Side chains at the interface of a minibinder and a universal stress protein

The target is a universal stress protein from Desulfovibrio, or possibly one domain of it: MSASAPKNILLLLDEESPAAAEAVRIARESGAALTALFVLDSTWNDYVGHDWLSGSGSRADFIDYMQQEEEKSAARAFTRLREFAGDQMEIHCLTTSGNVIDHARQEMVRGYDLFVAANPLRRGLERIRGNVGALCENAPCRILLVPAA

The starting design is an 81-residue helical minibinder: SEEEIEKLTEEQAYLLSKLLPFLIIKKFKEVKKQSKPSEYDKIFEELYKEYKEIIKEQYGDVDFDFSEEEQEELKKKMSKL

In silico complex, binder last:
Amino acid sequence: MSASAPKNILLLLDEESPAAAEAVRIARESGAALTALFVLDSTWNDYVGHDWLSGSGSRADFIDYMQQEEEKSAARAFTRLREFAGDQMEIHCLTTSGNVIDHARQEMVRGYDLFVAANPLRRGLERIRGNVGALCENAPCRILLVPAA
Amino acid sequence: SEEEIEKLTEEQAYLLSKLLPFLIIKKFKEVKKQSKPSEYDKIFEELYKEYKEIIKEQYGDVDFDFSEEEQEELKKKMSKL
């Protein structure tokens, strides 16, 4: 158990998650580096049927609208995270765009020894899909799932 | 199953929570050119009602409504356009 303290934490960030508070607490107590990943969910174009938004570029306009909304969500989430962590803690902030599960898994293999996420997931369309189990399959590091209200 | 039906309804409601503001903003940009700022709240109420009726006709049993907070946020976005 002497080697169980994390050194490099990855947080899957959303705006509402108590997972952020828990990741910050652990990083503070252990001195671990903290990386927060916010995945802009770009799977709306796969989810919304073509016929619903047919006409004069409406589908493209909706996708642009959702991109802007997702970016605003990311900005709010990082602002709240930094407010919670305070000025003394340095947090490495990452933003990617794509499928939330796929991008979280792609980052998890990049040298972290603890991954922290909310359960259920509160990021993009995973609010409906709820596929938190996919994060755990063949995980390359320890995973901490934090209950979300 | 009842669980599967409830999940589909929840999916539709979440989808509509993203589509409805988009549709209102898109239509408002067209109407704004011929409107005064004092008319914006009334225009919002008319668009909101119109699109809710269209959505209800298209999706049937999905009962969807914005909270007052969500409506006010959307009105603020409209006033900045």

The site on the target includes Trp44, Asp61, Phe62, Tyr65, Met66, Glu69 and a stretch around Ile128, all in helices, plus loop residues such as Tyr47, His50, Trp52 and Leu53. The binder faces it mainly with helix 1. Every substitution is in the binder, and each candidate is made from, and compared with, the best design so far. All structures and binding outcomes here are computer predictions, not measurements.

Problem: Binder Thr9 makes no lasting target contact, while Leu19 rests against the target's Trp52, Leu53 and Phe62. What does Thr9→Leu + Leu19→Gln do?

Solution: The pair is predicted to improve binding and is carried forward. Leu9 stays clear of the target, and Gln19 keeps Leu53 and Phe62 but leaves Trp52. The contacts do not explain the gain.

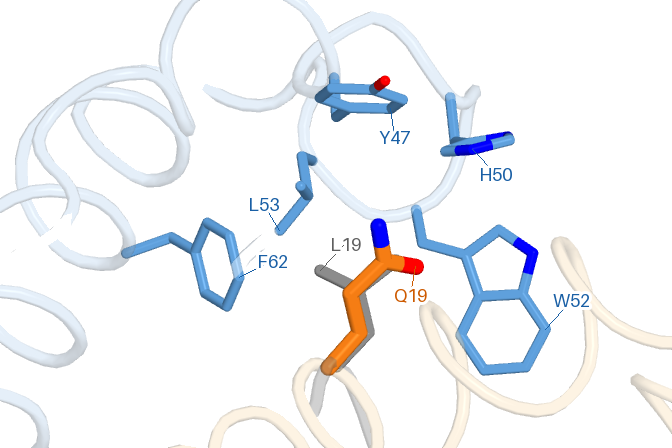
Leu19→Gln near the target's Trp52, Leu53 and Phe62, with the old side chain gray, the new one orange and target residues blue. The close-ups each come from a single predicted structure, whose polar contacts are dashed; the text goes by what most predictions agree on, which may be fewer bonds.

Problem: Binder Glu11 touches the target's Ile128, Tyr14 touches its Arg127 and Ile128, and Lys77 forms a salt bridge with its Glu69. How does Glu11→Lys + Tyr14→Phe + Lys77→Arg fare?

Solution: It is predicted to impair binding severely and is dropped. No reliable bound arrangement emerges. Lys11 might be repelled by nearby target arginines, but the three effects cannot be separated.

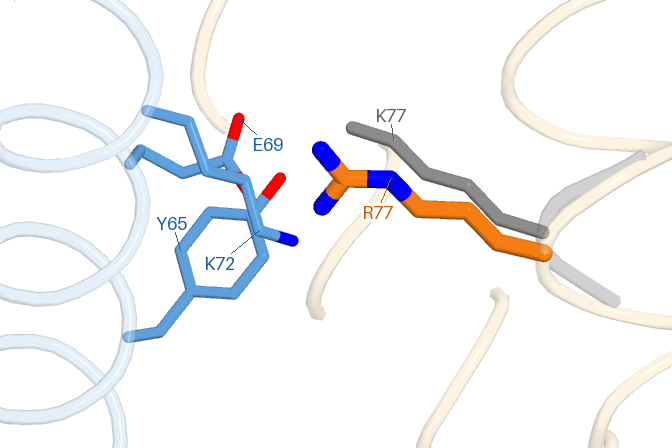
Lys77→Arg, laid onto the earlier design's pose, with the target's Tyr65, Glu69 and Lys72.

Problem: Pro21, in binder helix 1, only grazes the target's Tyr65. What follows from Pro21→Glu?

Solution: This substitution is predicted to strengthen binding, giving a new best design so far. Glu21 lies against Tyr65 and hydrogen-bonds to it, despite the like charge of the target's Glu69 nearby. Further along, binder Glu11 gains bonds to the target's Tyr47 and Arg129, though a few packing contacts elsewhere disappear. The new bonds probably help, as may removing a proline from a helix.

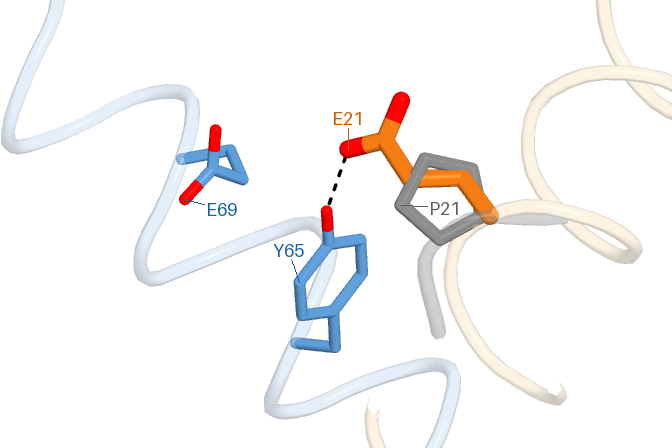
Pro21→Glu with the target's Tyr65 and Glu69.

Problem: Binder Leu15 sits against the target's Trp44 and Tyr47, and Tyr59 against its Trp52. What is expected of Leu15→Trp + Tyr59→Phe?

Solution: Predicted binding is essentially unchanged, and neither substitution is kept. Trp15 additionally reaches the target's His50 and Phe62, while Phe59 stays on Trp52. A large ring seems to fit at position 15, but more contact need not mean more benefit.

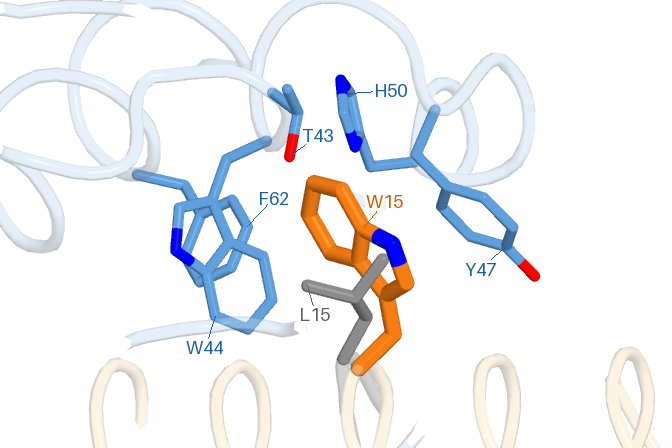
Leu15→Trp among the target's Trp44, Tyr47, His50 and Phe62.

Problem: Binder Lys18 lies along the target's Phe62 and Met66. How does Lys18→Tyr compare?

Solution: Tyrosine is predicted to weaken binding, so lysine stays. Tyr18 keeps Met66 but loses Phe62. Lysine's flexible hydrocarbon stem probably follows this surface better than a rigid ring.

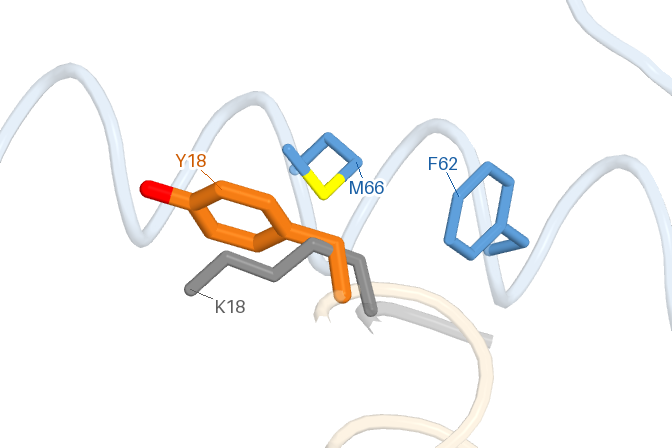
Lys18→Tyr with the target's Phe62 and Met66.

Problem: Binder Lys7 hydrogen-bonds to the backbone of the target's Arg129, and Leu15 contacts its Trp44 and Tyr47. What happens with Lys7→Glu + Leu15→Glu?

Solution: The candidate is predicted to impair binding and is set aside. Glu7 loses the backbone bond, and the hydrogen bond to Tyr47 passes from binder Glu11 to Gln19. Glu15 still meets both rings, where shielding its charge from water is likely costly, though either substitution could contribute.

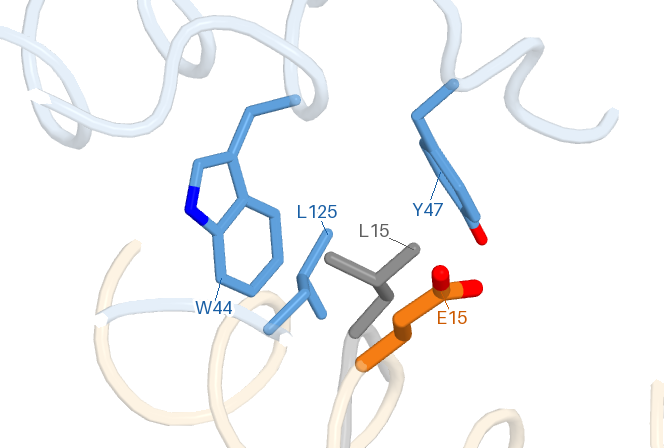
Leu15→Glu with the target's Trp44, Tyr47 and Leu125.

Problem: Binder Lys7 bonds to the target's Arg129, Leu15 meets its Trp44 and Tyr47, and Ile25 leans on its Tyr65. What does Lys7→Ile + Leu15→Ile + Ile25→Val do?

Solution: Together they are predicted to improve binding, and all three are adopted. Ile7 and Val25 touch the target only lightly, Ile15 keeps both rings, and binder Leu23 gains the target's Leu53. The nonpolar surfaces may fit better, but no single substitution can take the credit.

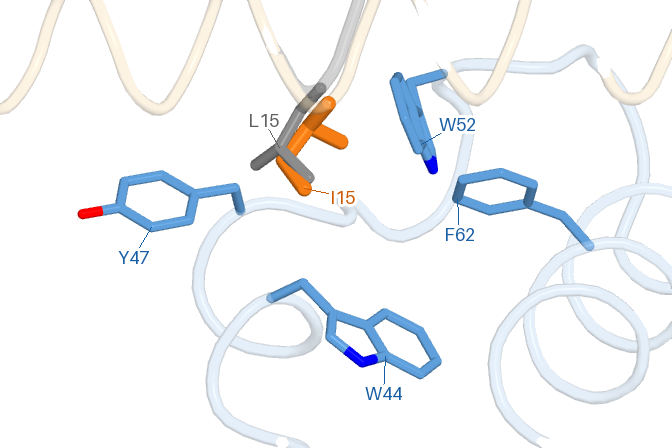
Leu15→Ile with the target's Trp44, Tyr47, Trp52 and Phe62.

Problem: Binder Leu8 brushes the target's Tyr47, while Met78 and Lys80 have no persistent target partner. What comes of Leu8→Glu + Met78→Leu + Lys80→Asn?

Solution: The set is predicted to strengthen binding and joins the best design so far. None of the new residues holds a target contact, and binder Glu10 loses one with the target's Ile128. The interface offers no explanation.

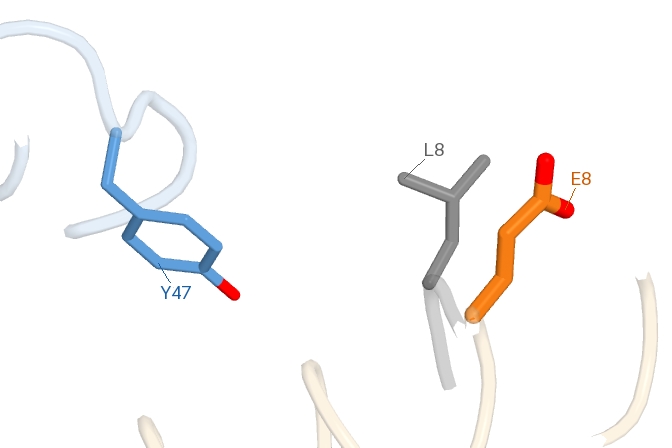
Leu8→Glu near the target's Tyr47.

Problem: Binder Ile15 nestles among the target's Trp44, Tyr47 and Leu125. What is the effect of Ile15→Glu?

Solution: This single change is predicted to weaken binding sharply and is discarded. Glu15 retains the rings but loses Leu125. Glutamate fares poorly here in both candidates carrying it, suggesting that this hydrophobic patch cannot comfortably bury a carboxylate.

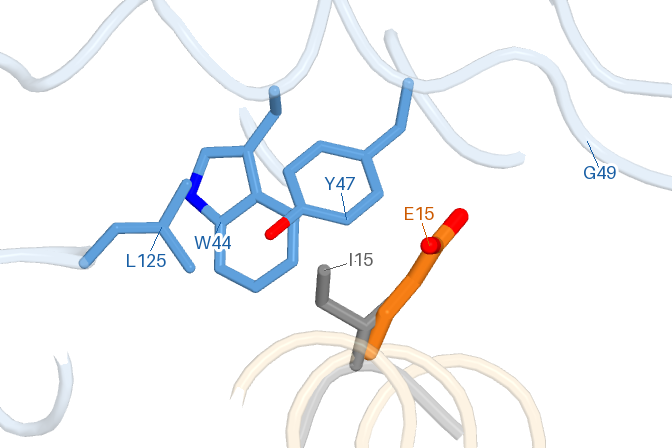
Ile15→Glu with the target's Trp44, Tyr47 and Leu125.

Problem: Binder Phe22 spans the target's Asp61, Phe62 and Tyr65, and Gln58 adjoins its Trp52. How does Phe22→Val + Gln58→Met perform?

Solution: The pair is predicted to impair binding greatly and is not kept. Val22 no longer reaches Asp61. Met58 adds the target's Leu53, but binder Leu23 loses Trp52. Valine plausibly underfills the space left by the ring, although Met58 may share responsibility.

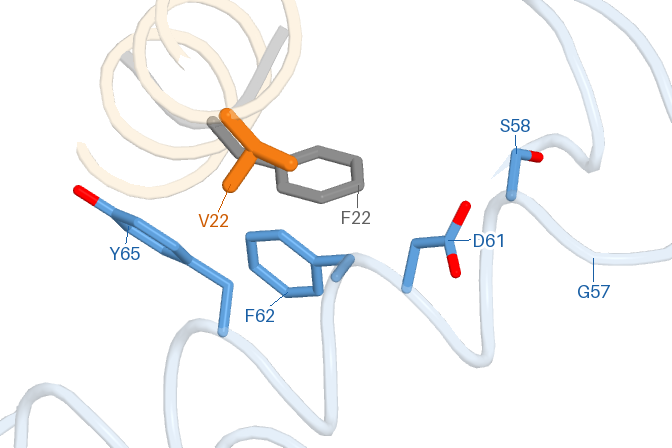
Phe22→Val with the target's Asp61, Phe62 and Tyr65.

Problem: Binder Tyr14 contacts the target's Trp44, Leu125 and Ile128, while Lys77 bonds to its Tyr65 and Glu69. What about Tyr14→Phe + Lys77→Leu?

Solution: These are predicted to weaken binding, so both are dropped. Phe14 keeps the same neighbors, whereas Leu77 loses both polar bonds. That loss is a possible cause, but so is the missing tyrosine hydroxyl.

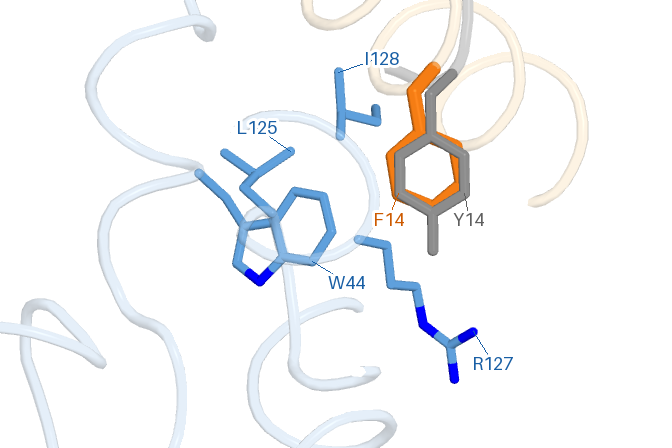
Tyr14→Phe with the target's Trp44, Leu125, Arg127 and Ile128.

Problem: Binder Phe22 covers the target's Asp61, Phe62 and Tyr65, and Ile55 rests on its Trp52. What results from Phe22→Asn + Ile55→Tyr?

Solution: The combination is predicted to impair binding heavily and is discarded. Its placement on the target is too uncertain to read contacts from. Small, polar asparagine may be a poor partner for the target's rings, or Tyr55 may crowd Trp52.

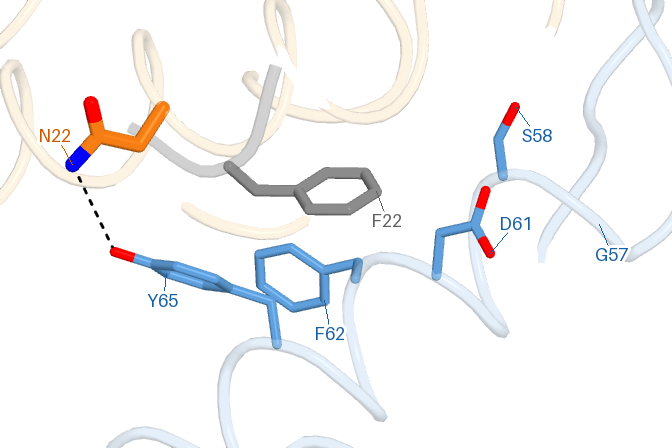
Phe22→Asn with the target's Asp61, Phe62 and Tyr65.

Problem: Binder Tyr14 meets the target's Trp44, Leu125 and Ile128, and Glu21 hydrogen-bonds to its Tyr65. How does Tyr14→Gln + Glu21→Asp fare?

Solution: It is predicted to weaken binding and goes no further. Gln14 has the same partners, and Asp21 preserves the hydrogen bond. The contacts leave the decline unexplained, though smaller side chains may cover less surface.

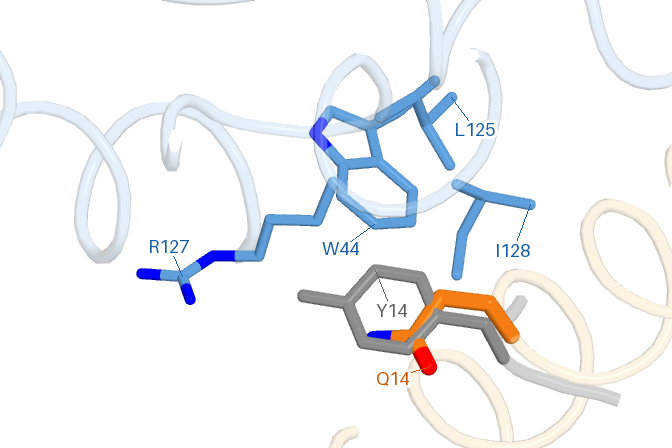
Tyr14→Gln with the target's Trp44, Leu125, Arg127 and Ile128.

Problem: Binder Glu21 bonds to the target's Tyr65 while sitting near its negatively charged Glu69. What does Glu21→Leu do?

Solution: Leucine is predicted to impair binding substantially, so glutamate remains. Leu21 makes no lasting contact and the binder shifts. Its Val25 leaves Tyr65 and its Lys77 loses both Tyr65 and Glu69, although Ile15 gains the target's Phe62. Glu21 appears to anchor this region, outweighing any repulsion.

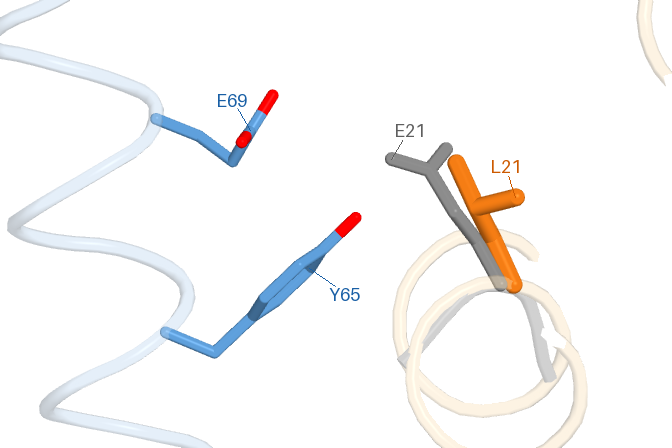
Glu21→Leu with the target's Tyr65 and Glu69.

Problem: Binder Ile7 skims the target's Ile128 and Arg129, Tyr14 contacts its Trp44, Leu125 and Ile128, and Lys77 bonds to its Tyr65 and Glu69. What is expected of Ile7→Leu + Tyr14→Glu + Lys77→Glu?

Solution: Binding is predicted to stay about level, and the best design so far stands. Leu7 remains peripheral and Glu77 loses both bonds, but Glu14 forms a salt bridge with the target's Arg127. Binder Gln19 and Lys26 also gain hydrogen bonds. Gains may offset losses, and neither Tyr14 nor Lys77 seems indispensable.

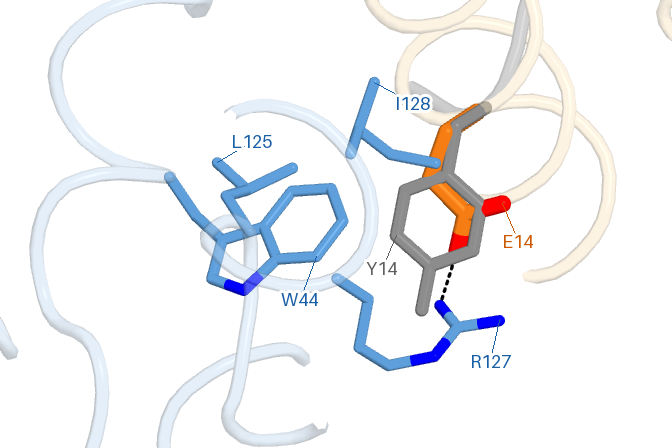
Tyr14→Glu with the target's Trp44, Leu125, Arg127 and Ile128.

Problem: Binder Lys18 lies across the target's Trp44, Phe62 and Met66, Glu21 bonds to its Tyr65, and Gln58 touches its Trp52. What follows from Lys18→Glu + Glu21→Asp + Gln58→Leu?

Solution: The trio is predicted to weaken binding drastically and is dropped. No dependable docking position is found. Glu18 may suit its nonpolar neighbors poorly because its stem is shorter than lysine's, but the cause is not isolated.

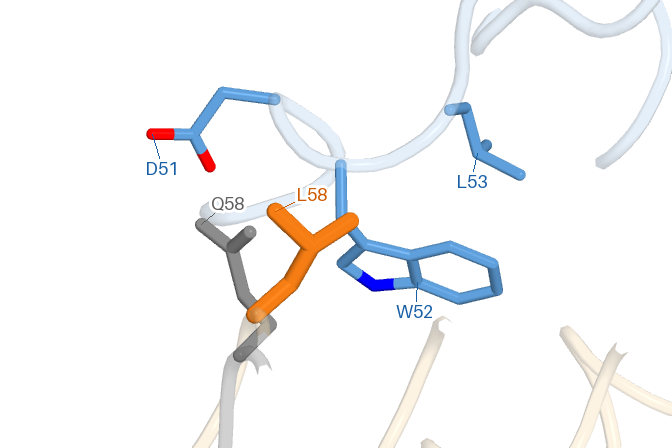
Gln58→Leu, laid onto the earlier design's pose, with the target's Asp51, Trp52 and Leu53.

Problem: Binder Phe22 contacts the target's Asp61, Phe62 and Tyr65, Lys26 forms a salt bridge with Asp61, and Tyr59 hydrogen-bonds to the target's Trp52 and Gly49 backbone. What does Phe22→Tyr + Lys26→Leu + Tyr59→Val do?

Solution: This candidate is predicted to impair binding and is not adopted. Tyr22 keeps its neighbors, but Leu26 loses the salt bridge and Val59 touches only the target's His50. The lost interactions at positions 26 and 59 are plausible causes.

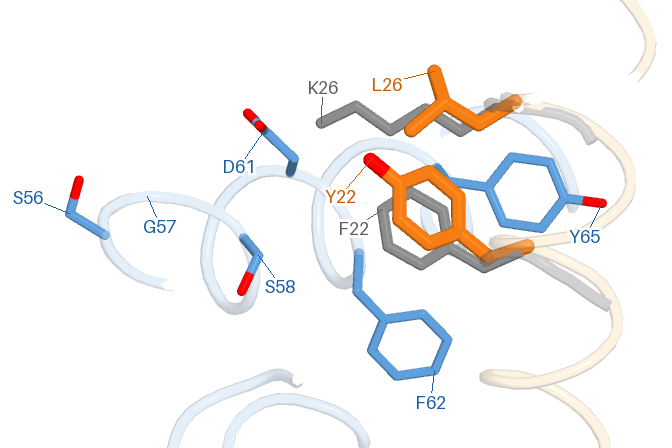
Phe22→Tyr and Lys26→Leu with the target's Asp61, Phe62 and Tyr65.

Problem: Binder Gln12 has no regular contact with the target. How does Gln12→Leu compare?

Solution: It is predicted to weaken binding, so glutamine stays. Leu12 just grazes the target's Tyr47, which does not account for the decline. Exposing a nonpolar side chain to water may be unfavorable.

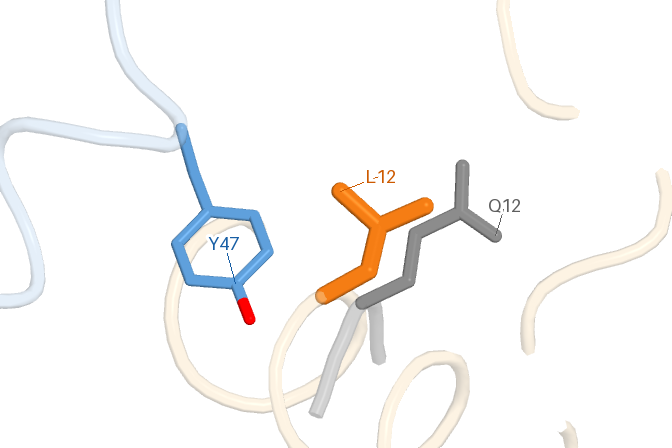
Gln12→Leu near the target's Tyr47.

The best design overall carries Lys7→Ile + Leu8→Glu + Thr9→Leu + Leu15→Ile + Leu19→Gln + Pro21→Glu + Ile25→Val + Met78→Leu + Lys80→Asn. It is predicted to bind far better than the starting design, with a confidently modelled interface.

Its sequence is: SEEEIEIELEEQAYILSKQLEFLIVKKFKEVKKQSKPSEYDKIFEELYKEYKEIIKEQYGDVDFDFSEEEQEELKKKLSNL

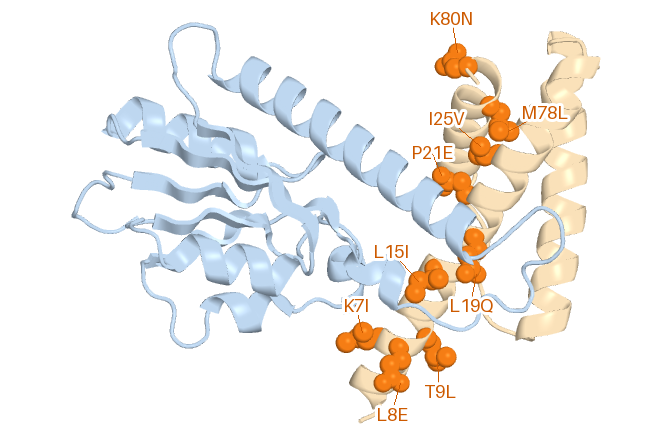
The final complex, with the target pale blue, the binder pale orange and side chains that differ from the start as orange spheres.

Against this target, the predictions favor a helix that covers the aromatic surface and bonds to its polar edges. Single substitutions give the clearest evidence. Binder position 15 favors a hydrophobic side chain such as isoleucine against the target's Trp44, Tyr47 and Leu125. Position 18 favors lysine over tyrosine along the target's Phe62 and Met66, and position 21 favors glutamate bonded to its Tyr65.

Grouped substitutions suggest, less firmly, keeping binder Phe22 against the target's Phe62 and Tyr65, Lys26 paired with its Asp61, and Ile55, Gln58 and Tyr59 around its Trp52. In the final model, binder Gln19 also hydrogen-bonds to the target's His50 and Trp52, and Glu11 pairs with its Arg129. Binder Tyr14 and Lys77 make plausible supporting contacts but appear replaceable when other bonds compensate.

The predictions argue against glutamate at binder position 15, proline or leucine at 21, leucine at 12 and, more tentatively, a small side chain at 22.